Refining a Minibinder Against an Actinomycete Transcriptional Repressor

The target, a transcriptional repressor from Actinomycetes, has the sequence: MTGRRDDVRRALSTTDGFRSAQDIYADLRAAGSRIGLTTVYRALQVLSDSGEVDVLRTDEGEAVYRACRTDEHHHHLVCRVCGRTVEIEGPAVEKWAEAIGAEHGFRDVTHTVEVFGTCSNH

The starting design, a 90-residue minibinder, has the sequence: GPRKLFKNVIKEIEKLSDPEANENLLVLARLMKENGGDIIDPELERLFDDRLDKINDDEDLFDRIMDHPKYRKHYVIIKDQYFWAKLQRR

Predicted structure:
Amino acid sequence: MTGRRDDVRRALSTTDGFRSAQDIYADLRAAGSRIGLTTVYRALQVLSDSGEVDVLRTDEGEAVYRACRTDEHHHHLVCRVCGRTVEIEGPAVEKWAEAIGAEHGFRDVTHTVEVFGTCSNH
Amino acid sequence: GPRKLFKNVIKEIEKLSDPEANENLLVLARLMKENGGDIIDPELERLFDDRLDKINDDEDLFDRIMDHPKYRKHYVIIKDQYFWAKLQRR
């Protein structure tokens, strides 16, 4: 798994944007890897659990993945037509989530925020 | 719910005319239906994974599935629900 996980991590790091597990698998196979599809999925699950990968679910229900670039929390603006993605920073959302958690006696609060729209190409 | 979704997927696949594609996709769909769309038993996960990898390693079979709109639709529904359920358990 570790060598396969490194291969998946490397494939994610060389690409800008969200990709399906099927696309990642196809790229690795085209580059000569003998990795199986389910191994790609399980590597992505481990990388997501460790915070190394961002995961989004498209309007059609497919999970798409991208390497996290920093320890900083960030959000995404995603075109619902073509999938174009812009990283956005929202420290106000982080402060709001932390304040709500503290108000109700929670600590170690996390949140997810994604913004969907239609880009100017449509 | 998930049980009804996969019951309908099974019925739609059974109407299609490629026996090899039917056999392979029905194995996956029945596992999903019987487990309510979330397979937790490690033995059943292995069976699902082995069959999914078999489909993807068989280029002719995979191409026939992906080139047929209805086979492709059901393949995607089955595969994506399986892995999405695992992401939700974190």
């Amino acid at each position: 798994m570790t060598g396969r996980r490194d291969d998946v991590r490397r494939a994610l790091s060389t690409t800008d944007g969200f990709r399906s597990a099927q696309d990642i698998y196809a790229d690795l196979r085209a580059a000569g890897s003998r990795i199986g599809l389910t191994t790609v999925y399980r590597a992505l699950q481990v990388l997501s659990d460790s915070g190394e990968v961002d995961v989004l679910r498209t309007d059609e229900g497919e999970a798409v993945y991208r390497a996290c670039r920093t320890d900083e929390h960030h959000h995404h603006l995603v075109c619902r037509v073509c999938g174009r993605t812009v990283e956005i920073e929202g420290p106000a959302v982080e402060k709001w989530a932390e304040a709500i958690g503290a108000e109700h006696g929670f600590r170690d609060v996390t949140h997810t925020v994604e913004v969907f729209g239609t880009c100017s190409n449509h | 719910g998930p049980r009804k979704l996969f019951k309908n997927v099974i019925k739609e696949i059974e109407k299609l005319s490629d026996p090899e594609a039917n056999e392979n996709l029905l194995v996956l769909a029945r596992l999903m239906k019987e487990n309510g769309g979330d397979i937790i038993d490690p033995e059943l996960e292995r069976l699902f994974d082995d069959r999914l990898d078999k489909i993807n390693d068989d280029e002719d079979l995979f191409d026939r599935i992906m080139d047929h709109p209805k086979y492709r639709k059901h393949y995607v529904i089955i595969k994506d629900q399986y892995f999405w359920a695992k992401l939700q358990r974190r």

The site spans a helical surface of the target, including Gln22, Tyr25, Leu37, Thr38, Tyr41 and Arg42, and neighboring strands that carry Arg57 and Ala63. The starting binder meets it with its third and fifth helices. All structures here are computed, and whether a mutation helps or harms binding is a prediction that no measurement has checked. Each step mutates one binder residue in the incumbent, the best design so far.

The first step puts serine in place of Phe83, whose ring rests against the target's Thr38 and Tyr41. The mutation is predicted to be strongly deleterious, and the variant cannot be placed on the target reliably. Serine is probably too small and polar to replace the ring's nonpolar surface.

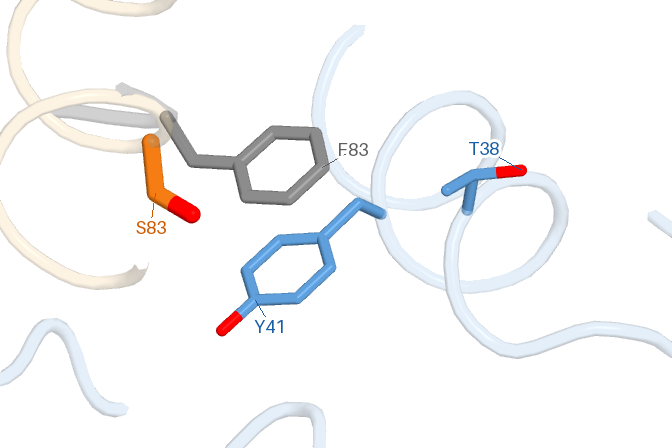
Serine in place of Phe83 near the target's Thr38 and Tyr41, with the old side chain gray, the new one orange and target residues blue. In every panel, a dashed line is a polar contact in that particular model; the discussion ignores those that don't recur across predictions.

Next comes tyrosine in place of Asn56, which hydrogen-bonds to the target's Gln22, bonds through its backbone to Tyr25, and lies against Tyr25 and Leu37. This is predicted to be highly deleterious, leaving no dependable binding arrangement. A bulky ring may not fit where the compact amide does.

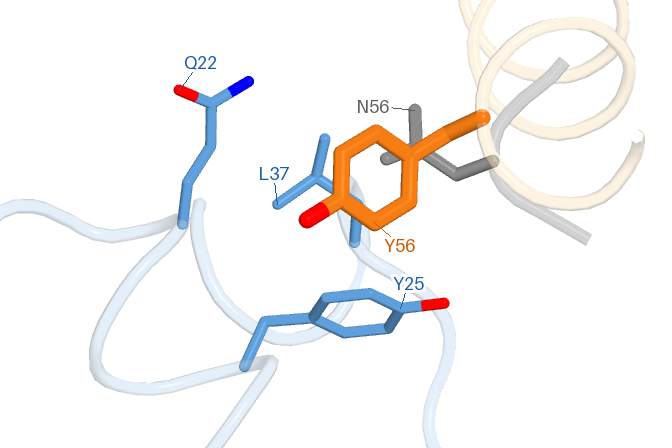
Tyrosine in place of Asn56, with the target's Gln22, Tyr25 and Leu37.

The third step tries arginine in place of Tyr82, a hydrogen-bond partner of the target's Arg42. The predicted effect is severely deleterious, and the binder's position becomes uncertain. Repulsion between the two arginines is a plausible cause.

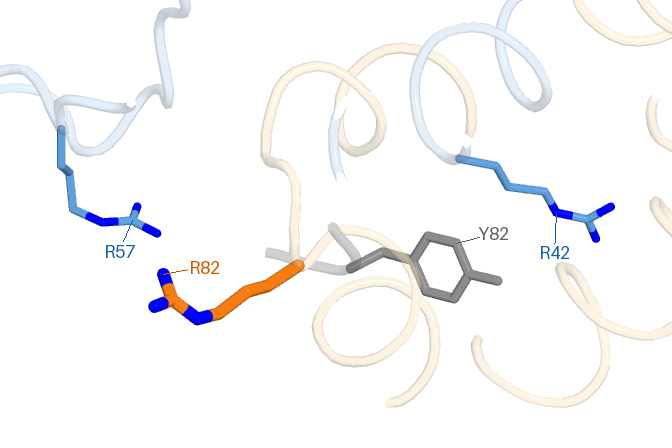
Arginine in place of Tyr82, with the target's Arg42 and Arg57.

Glutamate in place of Lys70 reverses a charge on the fifth helix, at a residue with no lasting contact with the target. It is predicted to be beneficial, and the variant becomes the incumbent. Glu70 makes no lasting contact either, so contacts do not explain the gain, though a more negative binder may suit this arginine-rich site.

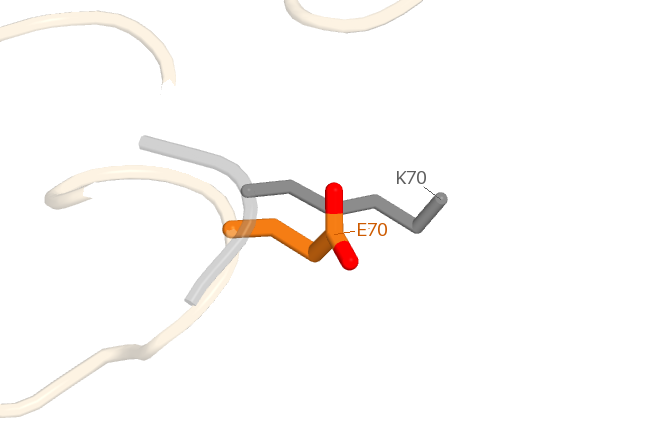
Glutamate in place of Lys70, with no target residue close enough to show.

The fifth step puts aspartate in place of Trp84, which lies against the target's Arg57 and Ala63. The change is predicted to be strongly deleterious. Asp84 forms a salt bridge with Arg57, but the binder's Gln81 loses its hydrogen bond to that arginine, and its Asp80 leaves the target's Glu62. One ion pair apparently cannot replace the broad surface of an indole ring.

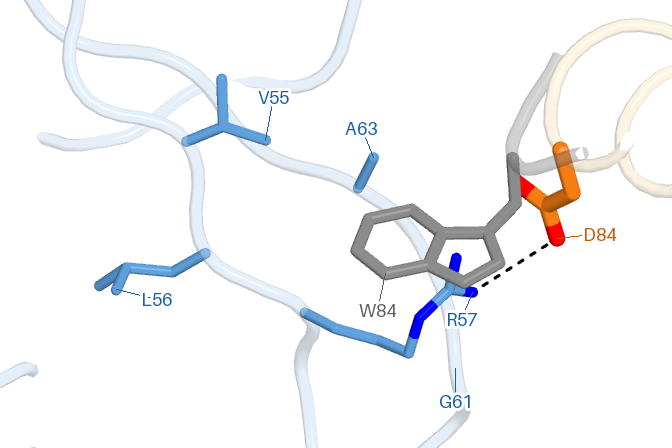
Aspartate in place of Trp84, with target residues including Val55, Arg57 and Ala63.

Phenylalanine is then tried in place of Asp53, which hydrogen-bonds to the backbone of the target's Leu37 and Thr38 and to the Thr38 side chain. This is predicted to be very deleterious, and no credible complex emerges. The binder's current orientation may depend on those bonds, which a phenyl ring cannot make.

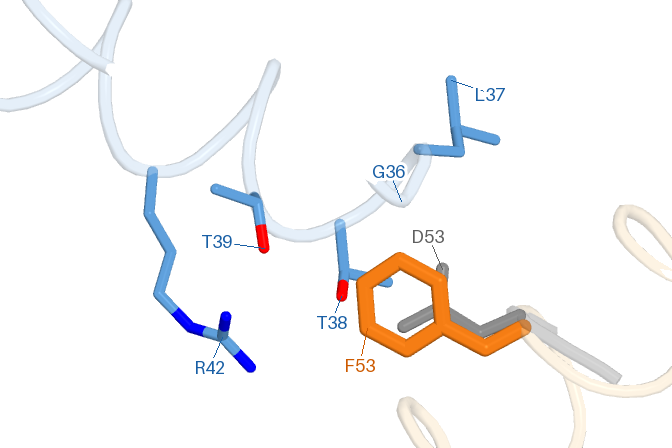
Phenylalanine in place of Asp53, with target residues including Leu37, Thr38 and Arg42.

The seventh step puts leucine in place of Asn56, the neighbor of the target's Gln22, Tyr25 and Leu37. The prediction is strongly deleterious, with no trustworthy placement of the binder. Leucine is close to asparagine in size, so bulk alone seems an insufficient explanation at this position. The amide's hydrogen bonding probably matters too.

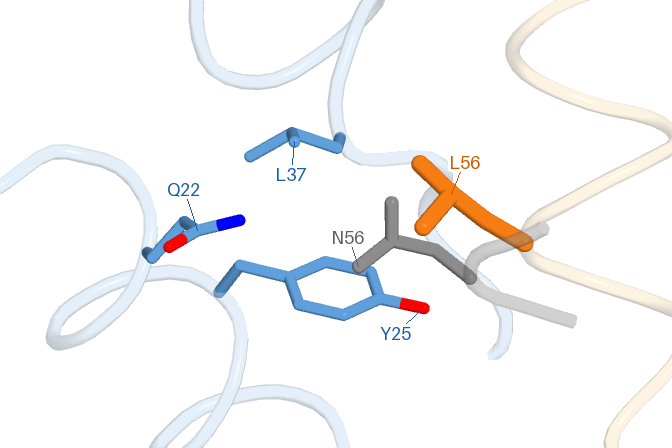
Leucine in place of Asn56, with the target's Gln22, Tyr25 and Leu37.

Tyrosine in place of Asn56 now returns in the Glu70 background, where the asparagine still touches the same three target residues. It is again predicted to be highly deleterious, and the complex remains ill-defined. Glu70 does not appear to compensate for losing the amide.

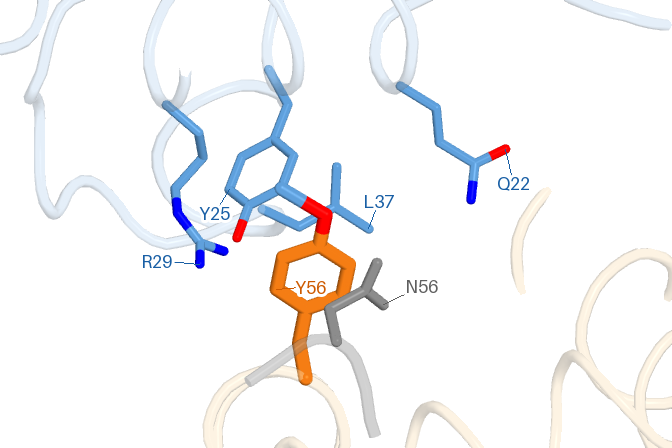
Tyrosine in place of Asn56, with the target's Gln22, Tyr25, Arg29 and Leu37.

The ninth step tries tryptophan in place of Gln81, which hydrogen-bonds to the target's Arg57. It is predicted to be deleterious. Trp81 finds no stable partner, although the binder's Asp53 gains a contact with the target's Gly36. The likely cost is the lost bond to the arginine.

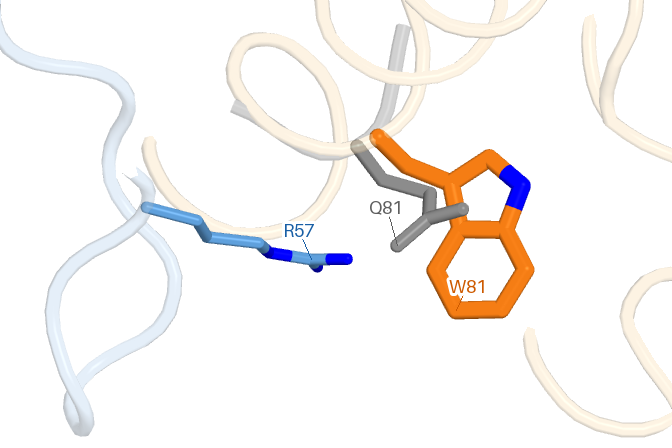
Tryptophan in place of Gln81, with the target's Arg57.

On the fourth helix, histidine goes in place of Phe62, which leans on the target's Gln22. This mutation is predicted to be beneficial and joins Glu70 in the incumbent. The binder shifts, and His62 sits against the target's Tyr25 and Gly36 while hydrogen-bonding to the Leu37 backbone. The binder's Asp53 trades its own bond to that backbone for a salt bridge with the target's Arg42, and Asn56 reaches Gly36 and the Leu37 backbone. The binder's Asp49 and Leu52 lose contact with the target's Thr38 and Leu37, respectively. Histidine may suit this spot because it is both flat and able to hydrogen-bond, although the wider rearrangement could contribute.

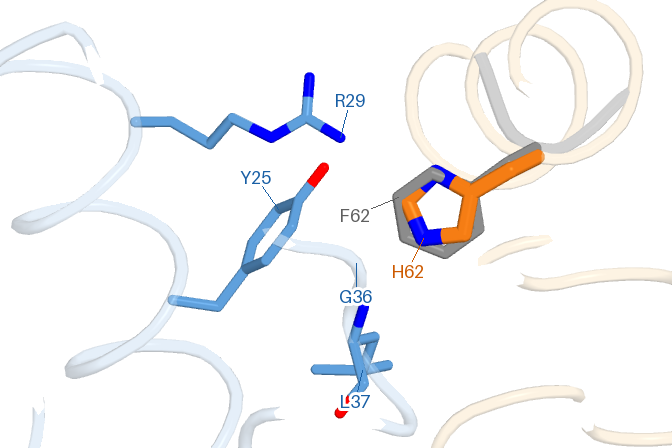
Histidine in place of Phe62, with the target's Tyr25, Arg29, Gly36 and Leu37.

The eleventh step puts valine in place of Trp84, which now covers the target's Val55, Leu56 and Arg57. The result is predicted to be deleterious. Val84 reaches Arg57 and Ala63, and the binder's Lys86 loses touch with the target's Gln45. Taken with the aspartate variant, this suggests that the position needs size as well as nonpolar character.

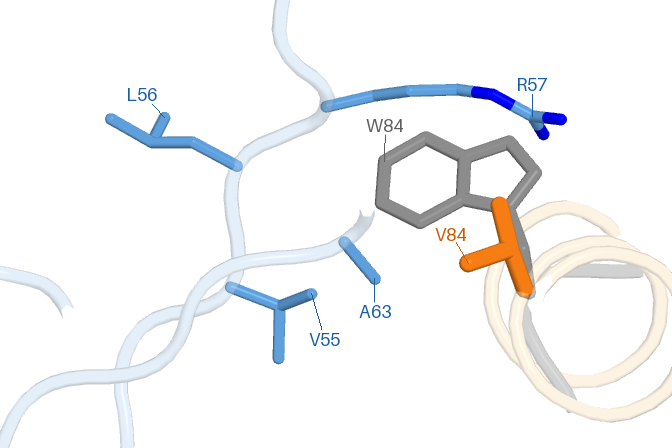
Valine in place of Trp84, with the target's Val55, Leu56, Arg57 and Ala63.

Next is leucine in place of Lys79, which lies along the target's Leu37, Thr38 and Tyr41 and hydrogen-bonds to Thr38. Predicted to be beneficial, it is carried forward with Glu70 and His62. Leu79 nestles against Leu37 and Tyr41. The binder also gains hydrogen bonds from the Asp49 backbone to the target's Arg42 and from Asn56 to the target's Thr39 backbone. This largely nonpolar patch probably prefers a hydrocarbon to a partly buried charge.

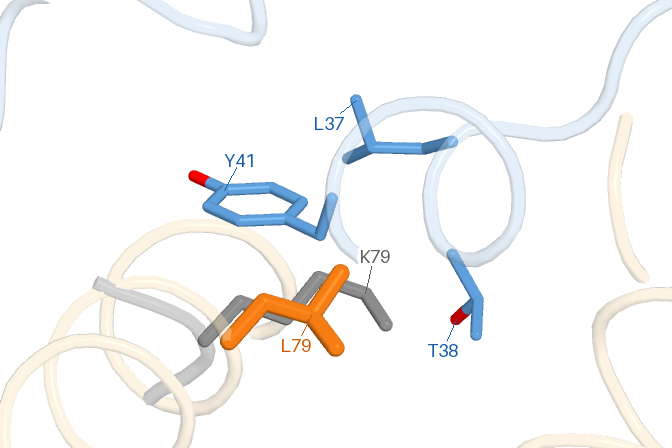
Leucine in place of Lys79, with the target's Leu37, Thr38 and Tyr41.

Glutamate in place of Gln81 alters the hydrogen-bond partner of the target's Arg57. The change is predicted to be neutral, so glutamine stays. Glu81 forms a salt bridge with Arg57, suggesting that either polar partner serves and that charge adds little.

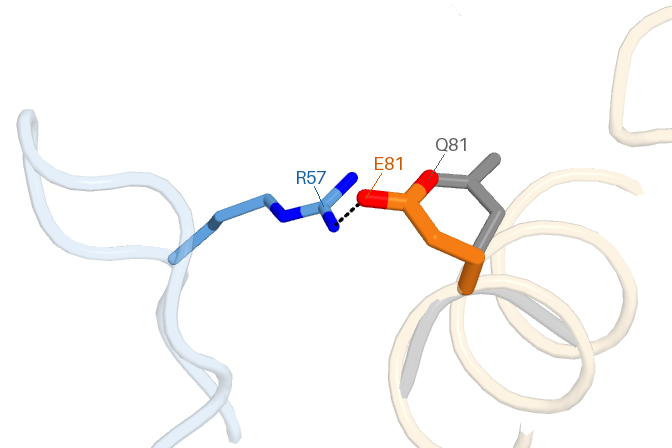
Glutamate in place of Gln81, with the target's Arg57.

The fourteenth step puts methionine in place of Leu79, against the target's Leu37 and Tyr41. This too is predicted to be neutral, and leucine is retained. Met79 touches both residues and adds Thr38, while the binder's Asn56 loses its bond to the target's Thr39 backbone. The patch seems to accept either nonpolar side chain.

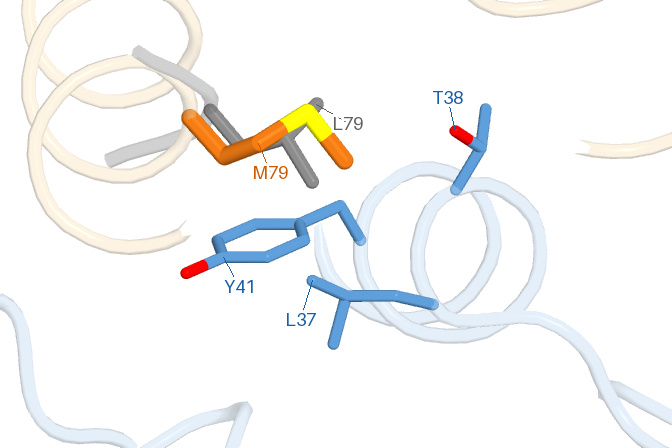
Methionine in place of Leu79, with the target's Leu37, Thr38 and Tyr41.

Glutamine in place of Lys4 changes a first-helix residue with no persistent target contact. The predicted effect is neutral, and the incumbent stands. Gln4 also stays off the interface, and the result suggests that removing positive charge does not help everywhere.

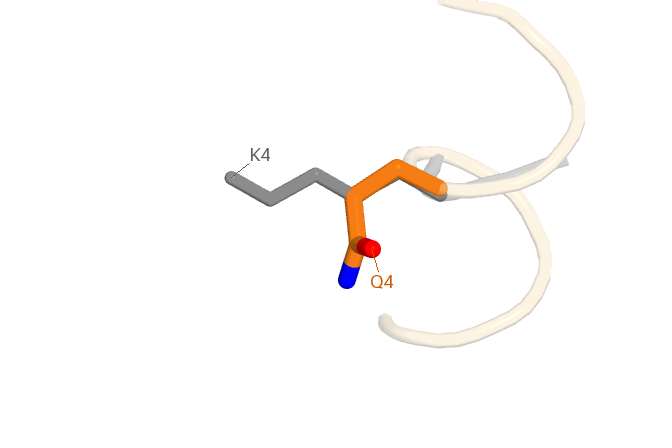
Glutamine in place of Lys4, with no target residue close enough to show.

Tyrosine in place of Arg90 alters the binder's C-terminal residue, which forms a salt bridge with the target's Asp49. It is predicted to be neutral and is not kept. Tyr90 makes no regular contact, so the bridge probably contributes little, as is common for exposed ion pairs at chain ends.

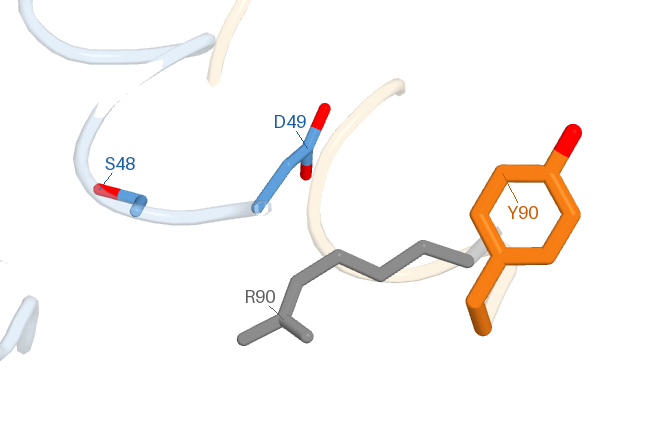
Tyrosine in place of Arg90, with the target's Ser48 and Asp49.

On the second helix, phenylalanine goes in place of Val27, which has no sustained contact with the target. The prediction is neutral, and valine remains. The larger ring does not engage the target either, which likely explains the lack of change.

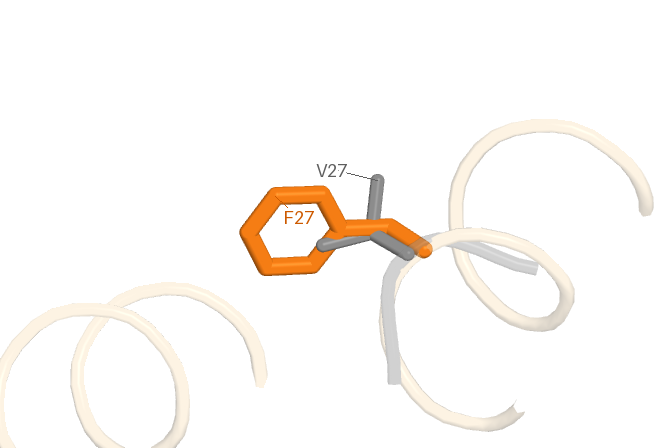
Phenylalanine in place of Val27, with no target residue close enough to show.

The eighteenth step tries tryptophan in place of Asp53, now paired with the target's Arg42. It is predicted to be neutral, leaving the incumbent unchanged. Trp53 spreads over the target's Met1, Thr38, Thr39 and Arg42, while the binder's Asp49 loses its bonds to Arg42 and its Lys86 parts from the target's Gln45. New packing may offset these losses. The contrast with phenylalanine may arise because the shift has relieved Asp53 of its backbone bonding, but ring and background both differ, so this is uncertain.

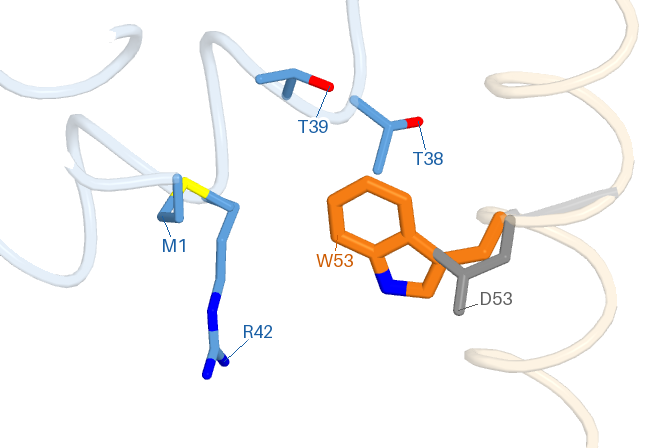
Tryptophan in place of Asp53, with the target's Met1, Thr38, Thr39 and Arg42.

The best design overall combines His62, Glu70 and Leu79. It is predicted to be a large improvement on the start, with a confidently modelled interface, and its sequence is: GPRKLFKNVIKEIEKLSDPEANENLLVLARLMKENGGDIIDPELERLFDDRLDKINDDEDLHDRIMDHPEYRKHYVIILDQYFWAKLQRR

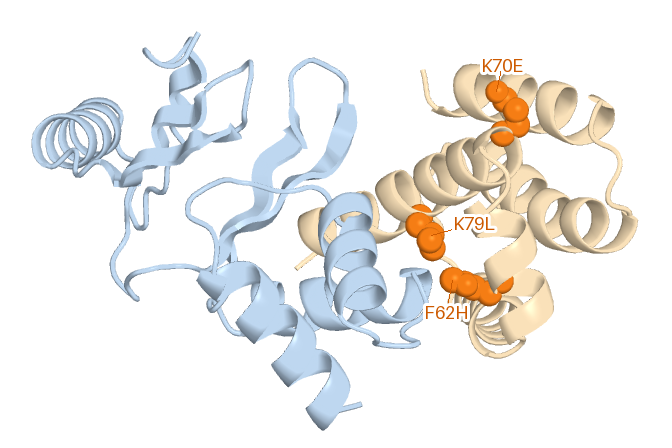
The final complex, with the target pale blue, the binder pale orange and the side chains that differ from the start as orange spheres.

Against this target, the predictions favor a nonpolar core on the binder's fifth helix: leucine or methionine at 79 against the target's Leu37 and Tyr41, phenylalanine at 83 against Tyr41, and tryptophan at 84 across the strand from Val55 to Arg57. They favor hydrogen-bonding side chains, the binder's Asn56 and His62, along the target backbone from Leu37 to Thr39, and glutamine or glutamate at 81 facing the target's Arg57. The binder's Asp49 and Asp53 pair with the target's Arg42, although position 53 tolerates tryptophan in the shifted arrangement. Glutamate is preferred to lysine at 70, for reasons the contacts do not reveal, while positions 4, 27 and 90 are indifferent to the changes tried. The predictions advise against small residues at 84 and tryptophan at 81. As tested before the shift, they also disfavor serine at 83, leucine or tyrosine at 56, phenylalanine at 53 and arginine at 82.